User: My target is a DUF1830 domain-containing protein from Oscillatoriaceae, possibly just one domain of it, and my starting design is a 125-residue nanobody, numbered sequentially along the chain rather than by an antibody scheme.

Target: MIETCESSLATSVEEVLCFYTNASTEIQIIRIENTQNIKLERIVFPSEKLLFVGESKAQLEIYTGSKGKEMLFDTIPCASLKLKN

Starting design: DVQLVESGGGLVNPGGSLRLSCAASGRTSSIYVSGWFRQAPGKEREFVVAIFKQGYTLDAVSLEGRFTISRDNAKNTVYLQINSLRPEDTAVYYCASSRSYYINIRHLDENFDYWGQGTLVTVSS

Computed backbone of the complex, before any changes:
Amino acid sequence: MIETCESSLATSVEEVLCFYTNASTEIQIIRIENTQNIKLERIVFPSEKLLFVGESKAQLEIYTGSKGKEMLFDTIPCASLKLKN
Amino acid sequence: DVQLVESGGGLVNPGGSLRLSCAASGRTSSIYVSGWFRQAPGKEREFVVAIFKQGYTLDAVSLEGRFTISRDNAKNTVYLQINSLRPEDTAVYYCASSRSYYINIRHLDENFDYWGQGTLVTVSS
């Protein structure tokens, strides 16, 4: 059936409300790319707290280091950042 | 540019309900977060509630769930339902919107790019 083929390809992407805190003492750059080429890229200062909607299978990448020489510090699945309360 | 116009304010009795509207026009496709703030006489403007494009909401805990945000995408309109009105709810209510993909909780009002003119809600005694 034509609908079956399309449903296997057109599965809705699960989105979750995420909460992220830069608990470090260093400036971070966070990056995430959703399936529609929507990117979150932002400088996050120490102690900043962000709410954002991410796809559950997407990865939040965290970069640290000097400007222009940032290195990947961590990668966190958005599913693990889901706001629980 | 985006323009926001609030309506629905007025004089209401304690215990009553009121529904405010915020009609958005212009480049509304760039709006990711919409919200409501209020400012009572002699007080700082405070956050009430916000809604993400995807439907998630964030509300101020101190308001005890009496304020509910909703959205009609076909009309580019955001609503604020205020229930169990109290005299301390007397304030100018502002609609606001943001192009940012996120909300910075520590700087909520700085997160919003566009603001309406406000609509006055007065709760009589």

How does the nanobody sit on the target?

Model: The prediction cannot place it reliably, so there is no interface to describe. All the structures and outcomes we discuss are computed, and none is measured.

User: What does F52L do, in the nanobody's CDR2?

Model: Phe52 has no dependable contacts to start from. The edit is predicted to impair binding. The leucine variant also lacks a reliable placement, so contacts cannot explain the loss, and the starting design remains the incumbent.

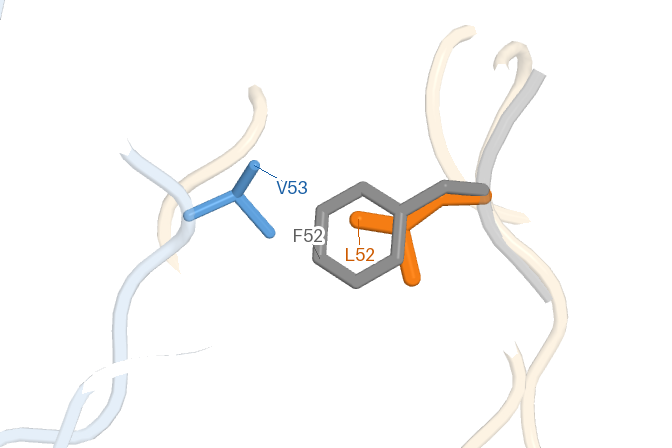
F52L near target Val53, with the old binder laid onto the new pose, the old side chain in gray, the new one in orange and target residues in blue. Only one of the repeated predictions is pictured each time, with dashes for its possible hydrogen bonds; a bond that most other predictions lack is treated as absent in the text.

User: And Q54R, in the same loop?

Model: Gln54 has no known partners either. Computed binding goes down. Arginine adds length and positive charge, but with the pose still uncertain, neither can be blamed. Glutamine stays.

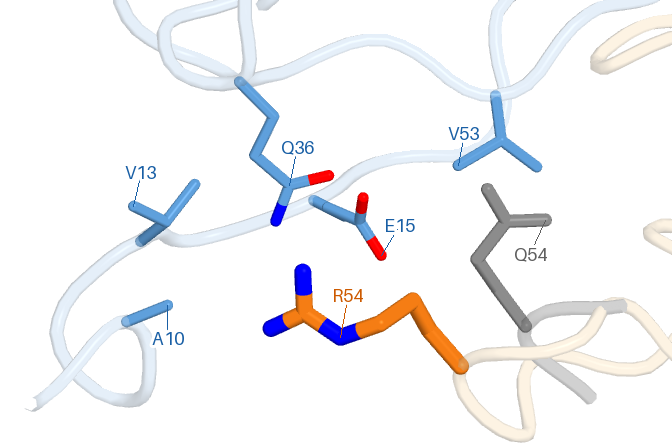
Q54R with target Ala10, Val13, Glu15, Gln36 and Val53.

User: What about Y101S/Y102W in CDR3?

Model: Neither tyrosine has established contacts. The pair brings a predicted gain and becomes the incumbent, now with a credible pose. Trp102 lies against the target's Ile30, Ile32, Leu40, Arg42 and Phe52, while Ser101 only grazes its Leu40, Leu51 and Phe52. A large ring plausibly suits this mostly hydrophobic patch, but the edits arrive together, so neither can take the credit.

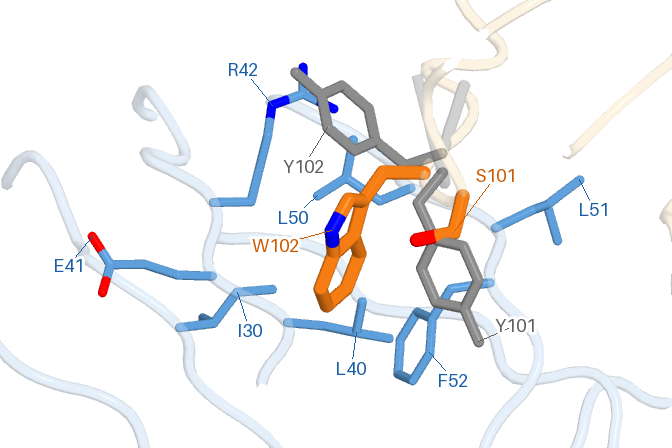
Y101S/Y102W with target Ile30, Leu40, Glu41, Arg42, Leu50, Leu51 and Phe52.

User: How does F52Y fare on that background?

Model: The nanobody's Phe52 rests on target Leu17 and Val53. Adding a hydroxyl gives a large predicted loss, and the pose becomes unreliable. This nonpolar spot may have no room or hydrogen-bond partner for it. Phenylalanine is retained.

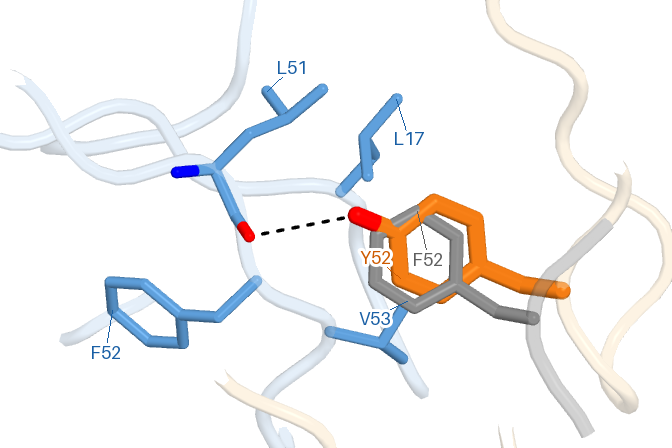
F52Y with target Leu17, Leu51, Phe52 and Val53.

User: What happens with D59E in CDR2?

Model: Asp59 forms a backbone-to-backbone hydrogen bond with target Glu3. Computed binding is essentially unchanged. Glu59 keeps the bond, though its negative charge sits close to that of Glu3, and the nanobody's Asn104 loses contact with target Leu50. A main-chain interaction probably cares little which acid is attached. The incumbent keeps aspartate.

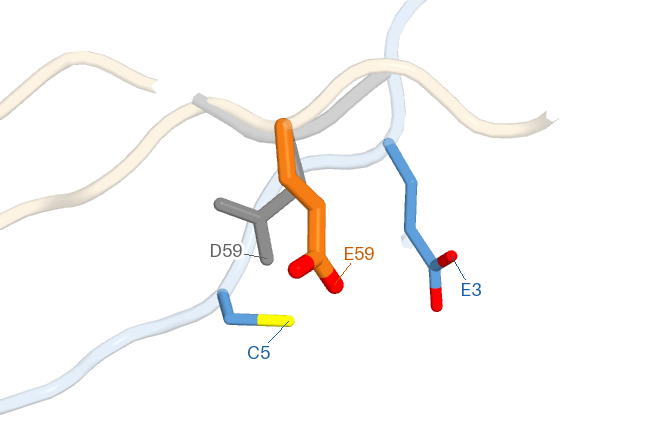
D59E with target Glu3 and Cys5.

User: And next door, L58K?

Model: Leu58 nestles against target Ile2, Thr4 and Leu51. The variant is predicted to bind far worse and can no longer be placed with confidence. Putting a charge into a largely hydrophobic contact is the likely cost, so leucine stays.

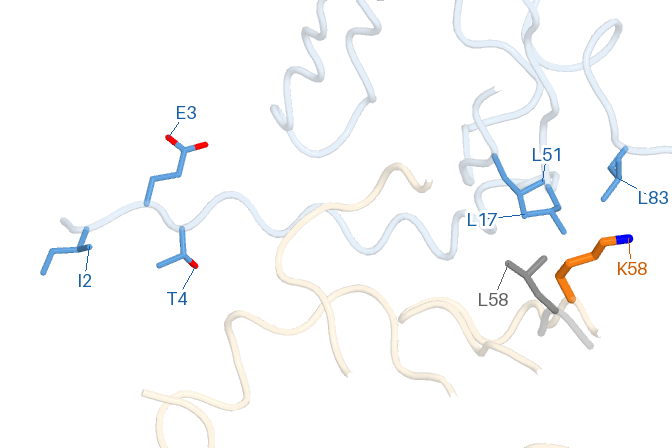
L58K with target Ile2, Glu3, Thr4, Leu17, Leu51 and Leu83.

User: What does R106H do in CDR3?

Model: Arg106 sits near target Lys49, positive beside positive. The prediction is about level with the incumbent. His106 touches target Glu48 and Lys49, while the nanobody's Gln54 gains contact with target Glu15 and its Trp102 with target Leu50 and Leu60. Neither the charge relief nor the added contacts yield a clear benefit, and the edit is not carried forward.

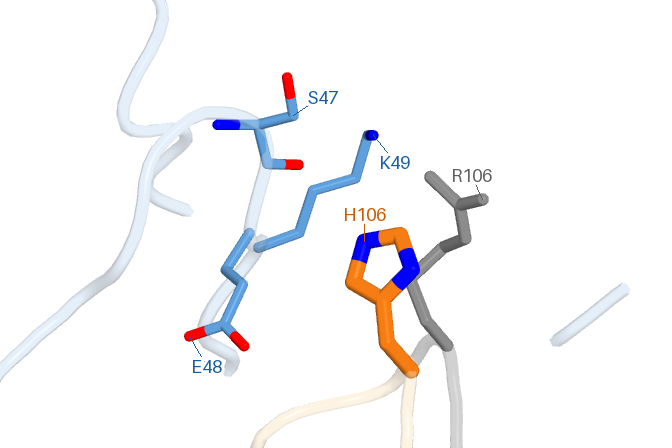
R106H with target Ser47, Glu48 and Lys49.

User: How about G55E in CDR2?

Model: Gly55 hydrogen-bonds through its backbone to target Ser7. Computed binding goes down sharply, and no dependable pose remains. Glycine allows backbone angles and close approaches that other residues find difficult, and this loop may need them. It stays.

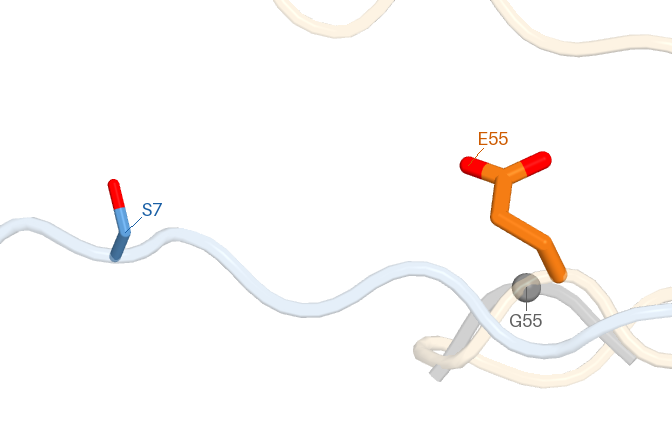
G55E with target Ser7.

User: What about I103L in CDR3?

Model: Ile103 shares a main-chain hydrogen bond with target Leu51. Predicted binding holds steady. Leu103 makes the same bond, which suggests the backbone matters more here than side-chain branching. The incumbent keeps isoleucine.

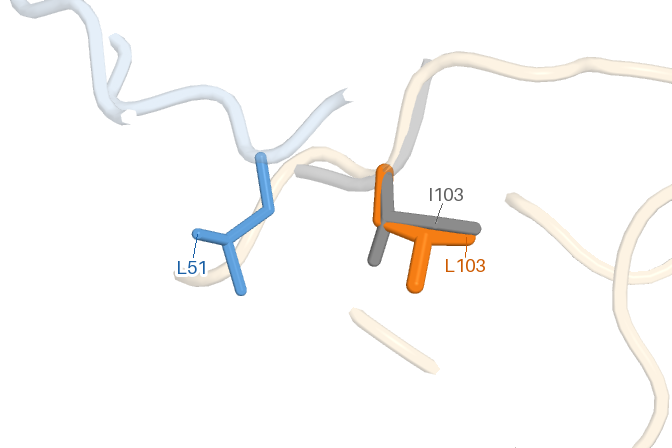
I103L with target Leu51.

User: And I103P?

Model: The starting point is that same bond from Ile103 to target Leu51. This time there is a large predicted loss, with no trustworthy pose. Unlike isoleucine and leucine, proline has no amide hydrogen to donate and restricts the backbone, so it probably disrupts pairing with the target strand. It is dropped.

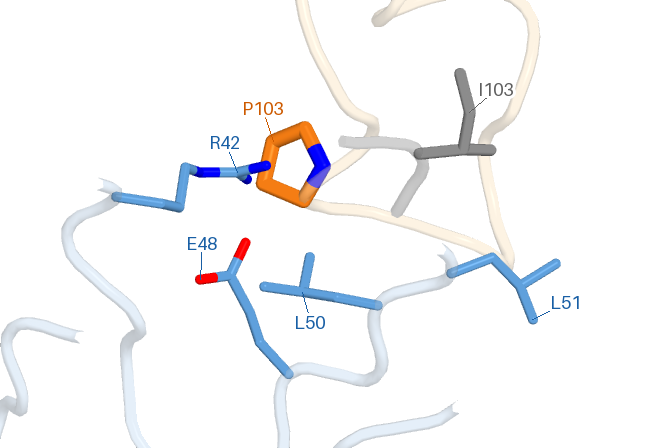
I103P, with the variant laid onto the earlier design's pose, beside target Arg42, Glu48, Leu50 and Leu51.

User: What does W102F do?

Model: Trp102 covers target Ile30, Ile32, Leu40, Arg42 and Phe52. The edit is predicted to improve binding greatly, making this the incumbent. Phe102 gives up Ile32, picks up target Leu50 and keeps the rest. The contacts change only modestly, but a smaller ring with no polar group may fit this patch better than tryptophan or the original tyrosine.

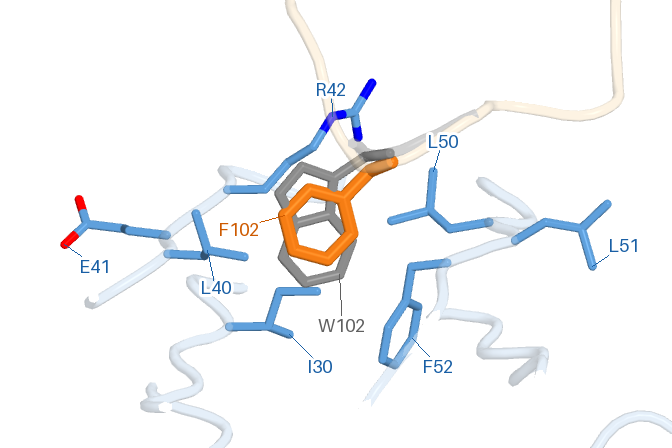
W102F with target Ile30, Leu40, Glu41, Arg42, Leu50, Leu51 and Phe52.

User: How does Y56F fare in CDR2?

Model: Tyr56 hydrogen-bonds to the backbone of target Glu15 and lies against Glu15, Val16, Leu17 and Val53. Computed binding goes up, and the edit joins the incumbent. Phe56 loses the hydrogen bond, keeps the packing and also reaches target Glu6. The ring seems to be what counts, and the bond may not have repaid the cost of taking the hydroxyl out of water.

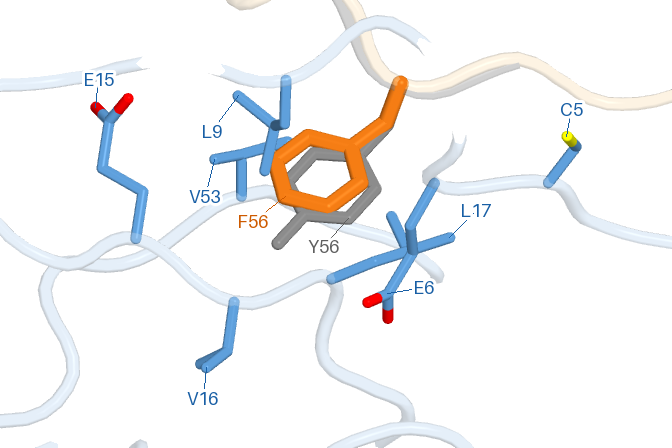
Y56F, with the old binder laid onto the new pose, beside target Cys5, Glu6, Leu9, Glu15, Val16, Leu17 and Val53.

User: What about I105W in CDR3?

Model: Ile105 pairs its backbone with target Lys49 and leans on Lys49 and Leu51. The variant is predicted to bind much worse, so isoleucine stays. Trp105 keeps the same bond and partners, leaving the loss unexplained by contacts. Its bulk may simply fit poorly.

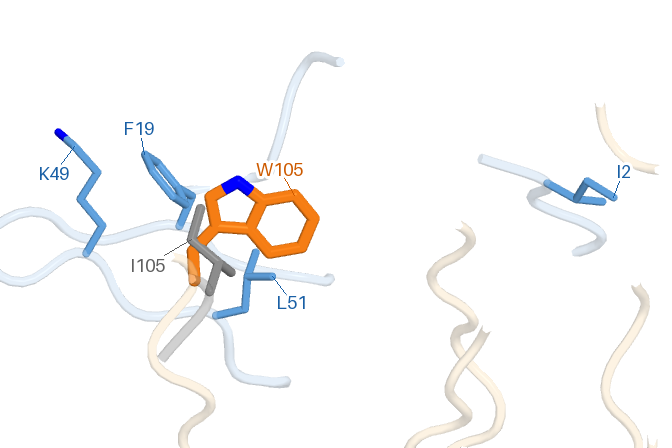
I105W with target Ile2, Phe19, Lys49 and Leu51.

User: And F52M?

Model: In the incumbent, the nanobody's Phe52 touches target Leu17, Leu51 and Val53. Methionine brings a large predicted loss and is not kept. It still meets Leu17 and Val53 but trades Leu51 for the target's Phe52. With leucine and tyrosine also predicted to do worse, the site seems to prefer a flat ring with no polar group.

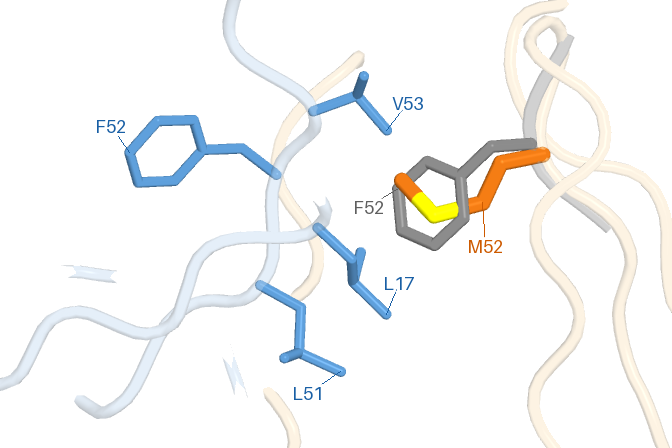
F52M with target Leu17, Leu51, Phe52 and Val53.

User: What happens with I105K?

Model: Ile105 again starts with its backbone bond to target Lys49 and its packing against Lys49 and Leu51. The edit is predicted to impair binding severely. Lys105 preserves the bond and the Leu51 contact, but exchanges packing against Lys49 for target Phe19. A charge among those nonpolar groups may be costly. Together with the tryptophan result, this suggests a need for a compact hydrophobic side chain, and isoleucine remains.

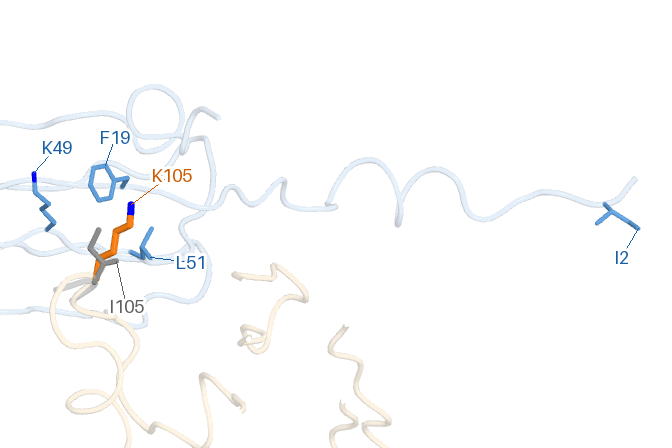
I105K with target Ile2, Phe19, Lys49 and Leu51.

User: What about S101Y, restoring the original residue?

Model: Ser101 only brushes target Leu40, Leu51 and Phe52. The reversal is a predicted gain and is carried forward. Tyr101 settles against target Ile32, Leu40 and Phe52 and hydrogen-bonds to the backbone of Val53. Elsewhere, the nanobody's Phe52 loses its packing with target Leu51, as does its Asn104 with target Glu48. Tyrosine probably covers surface that serine leaves open, including Ile32, which W102F vacated. This also hints that serine was not the helpful half of the earlier pair, though the background has changed.

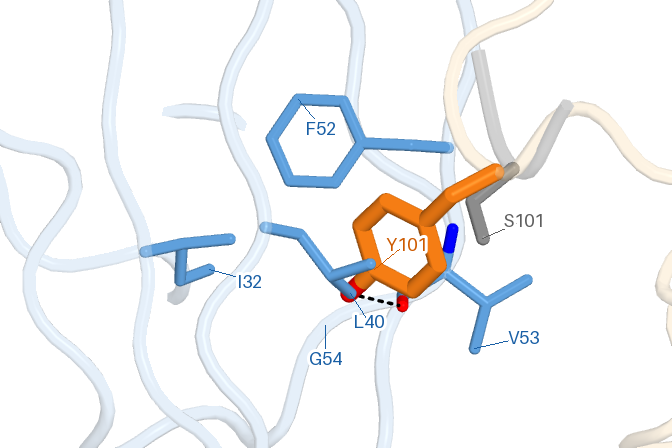
S101Y with target Ile32, Leu40, Phe52, Val53 and Gly54.

User: Which design is best overall?

Model: That incumbent is. It differs from the start only by Y56F/Y102F, yet it is predicted to bind far better and has a confidently modelled interface.

Final design: DVQLVESGGGLVNPGGSLRLSCAASGRTSSIYVSGWFRQAPGKEREFVVAIFKQGFTLDAVSLEGRFTISRDNAKNTVYLQINSLRPEDTAVYYCASSRSYFINIRHLDENFDYWGQGTLVTVSS

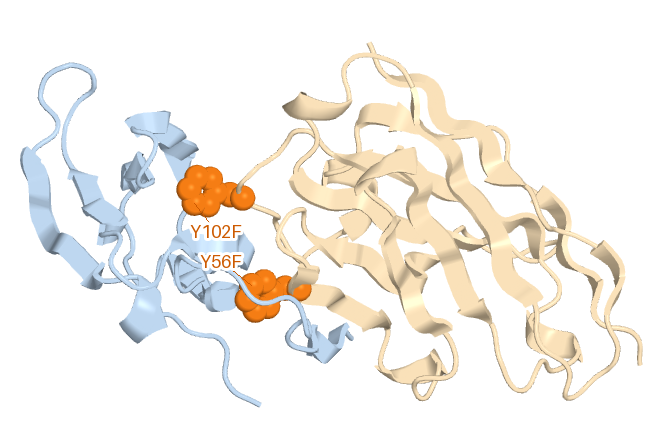
The whole final complex, with the target in pale blue, the binder in pale orange and the side chains that differ from the start as orange spheres.

User: So what does this target want from a binder?

Model: The predictions favor backbone pairing along two stretches of the target, supported by well-fitted hydrophobic side chains. The nanobody's Thr57, Asp59 and framework Val61 pair with target Cys5, Glu3 and Met1, while its Ile103 and Ile105 pair with target Leu51 and Lys49. Between those last two, Asn104 hydrogen-bonds to target Glu48, though it was never varied.

In CDR2, they favor phenylalanine at 52 and 56 over target Leu17 and Val53, glycine at 55, and leucine at 58 against target Ile2, Thr4 and Leu51. In CDR3, they favor tyrosine at 101 and phenylalanine at 102 on the patch around target Leu40 and Phe52, with a compact hydrophobic residue at 105. Glutamate at 59, leucine at 103 and histidine at 106 appear to be tolerated without benefit.

They argue against proline at 103, lysine at 58 or 105, glutamate at 55, tryptophan at 102 or 105 and, less certainly, arginine at 54. Ring hydroxyls need judging site by site: tyrosine is favored over serine at 101, but phenylalanine is favored over tyrosine at 52 and 56.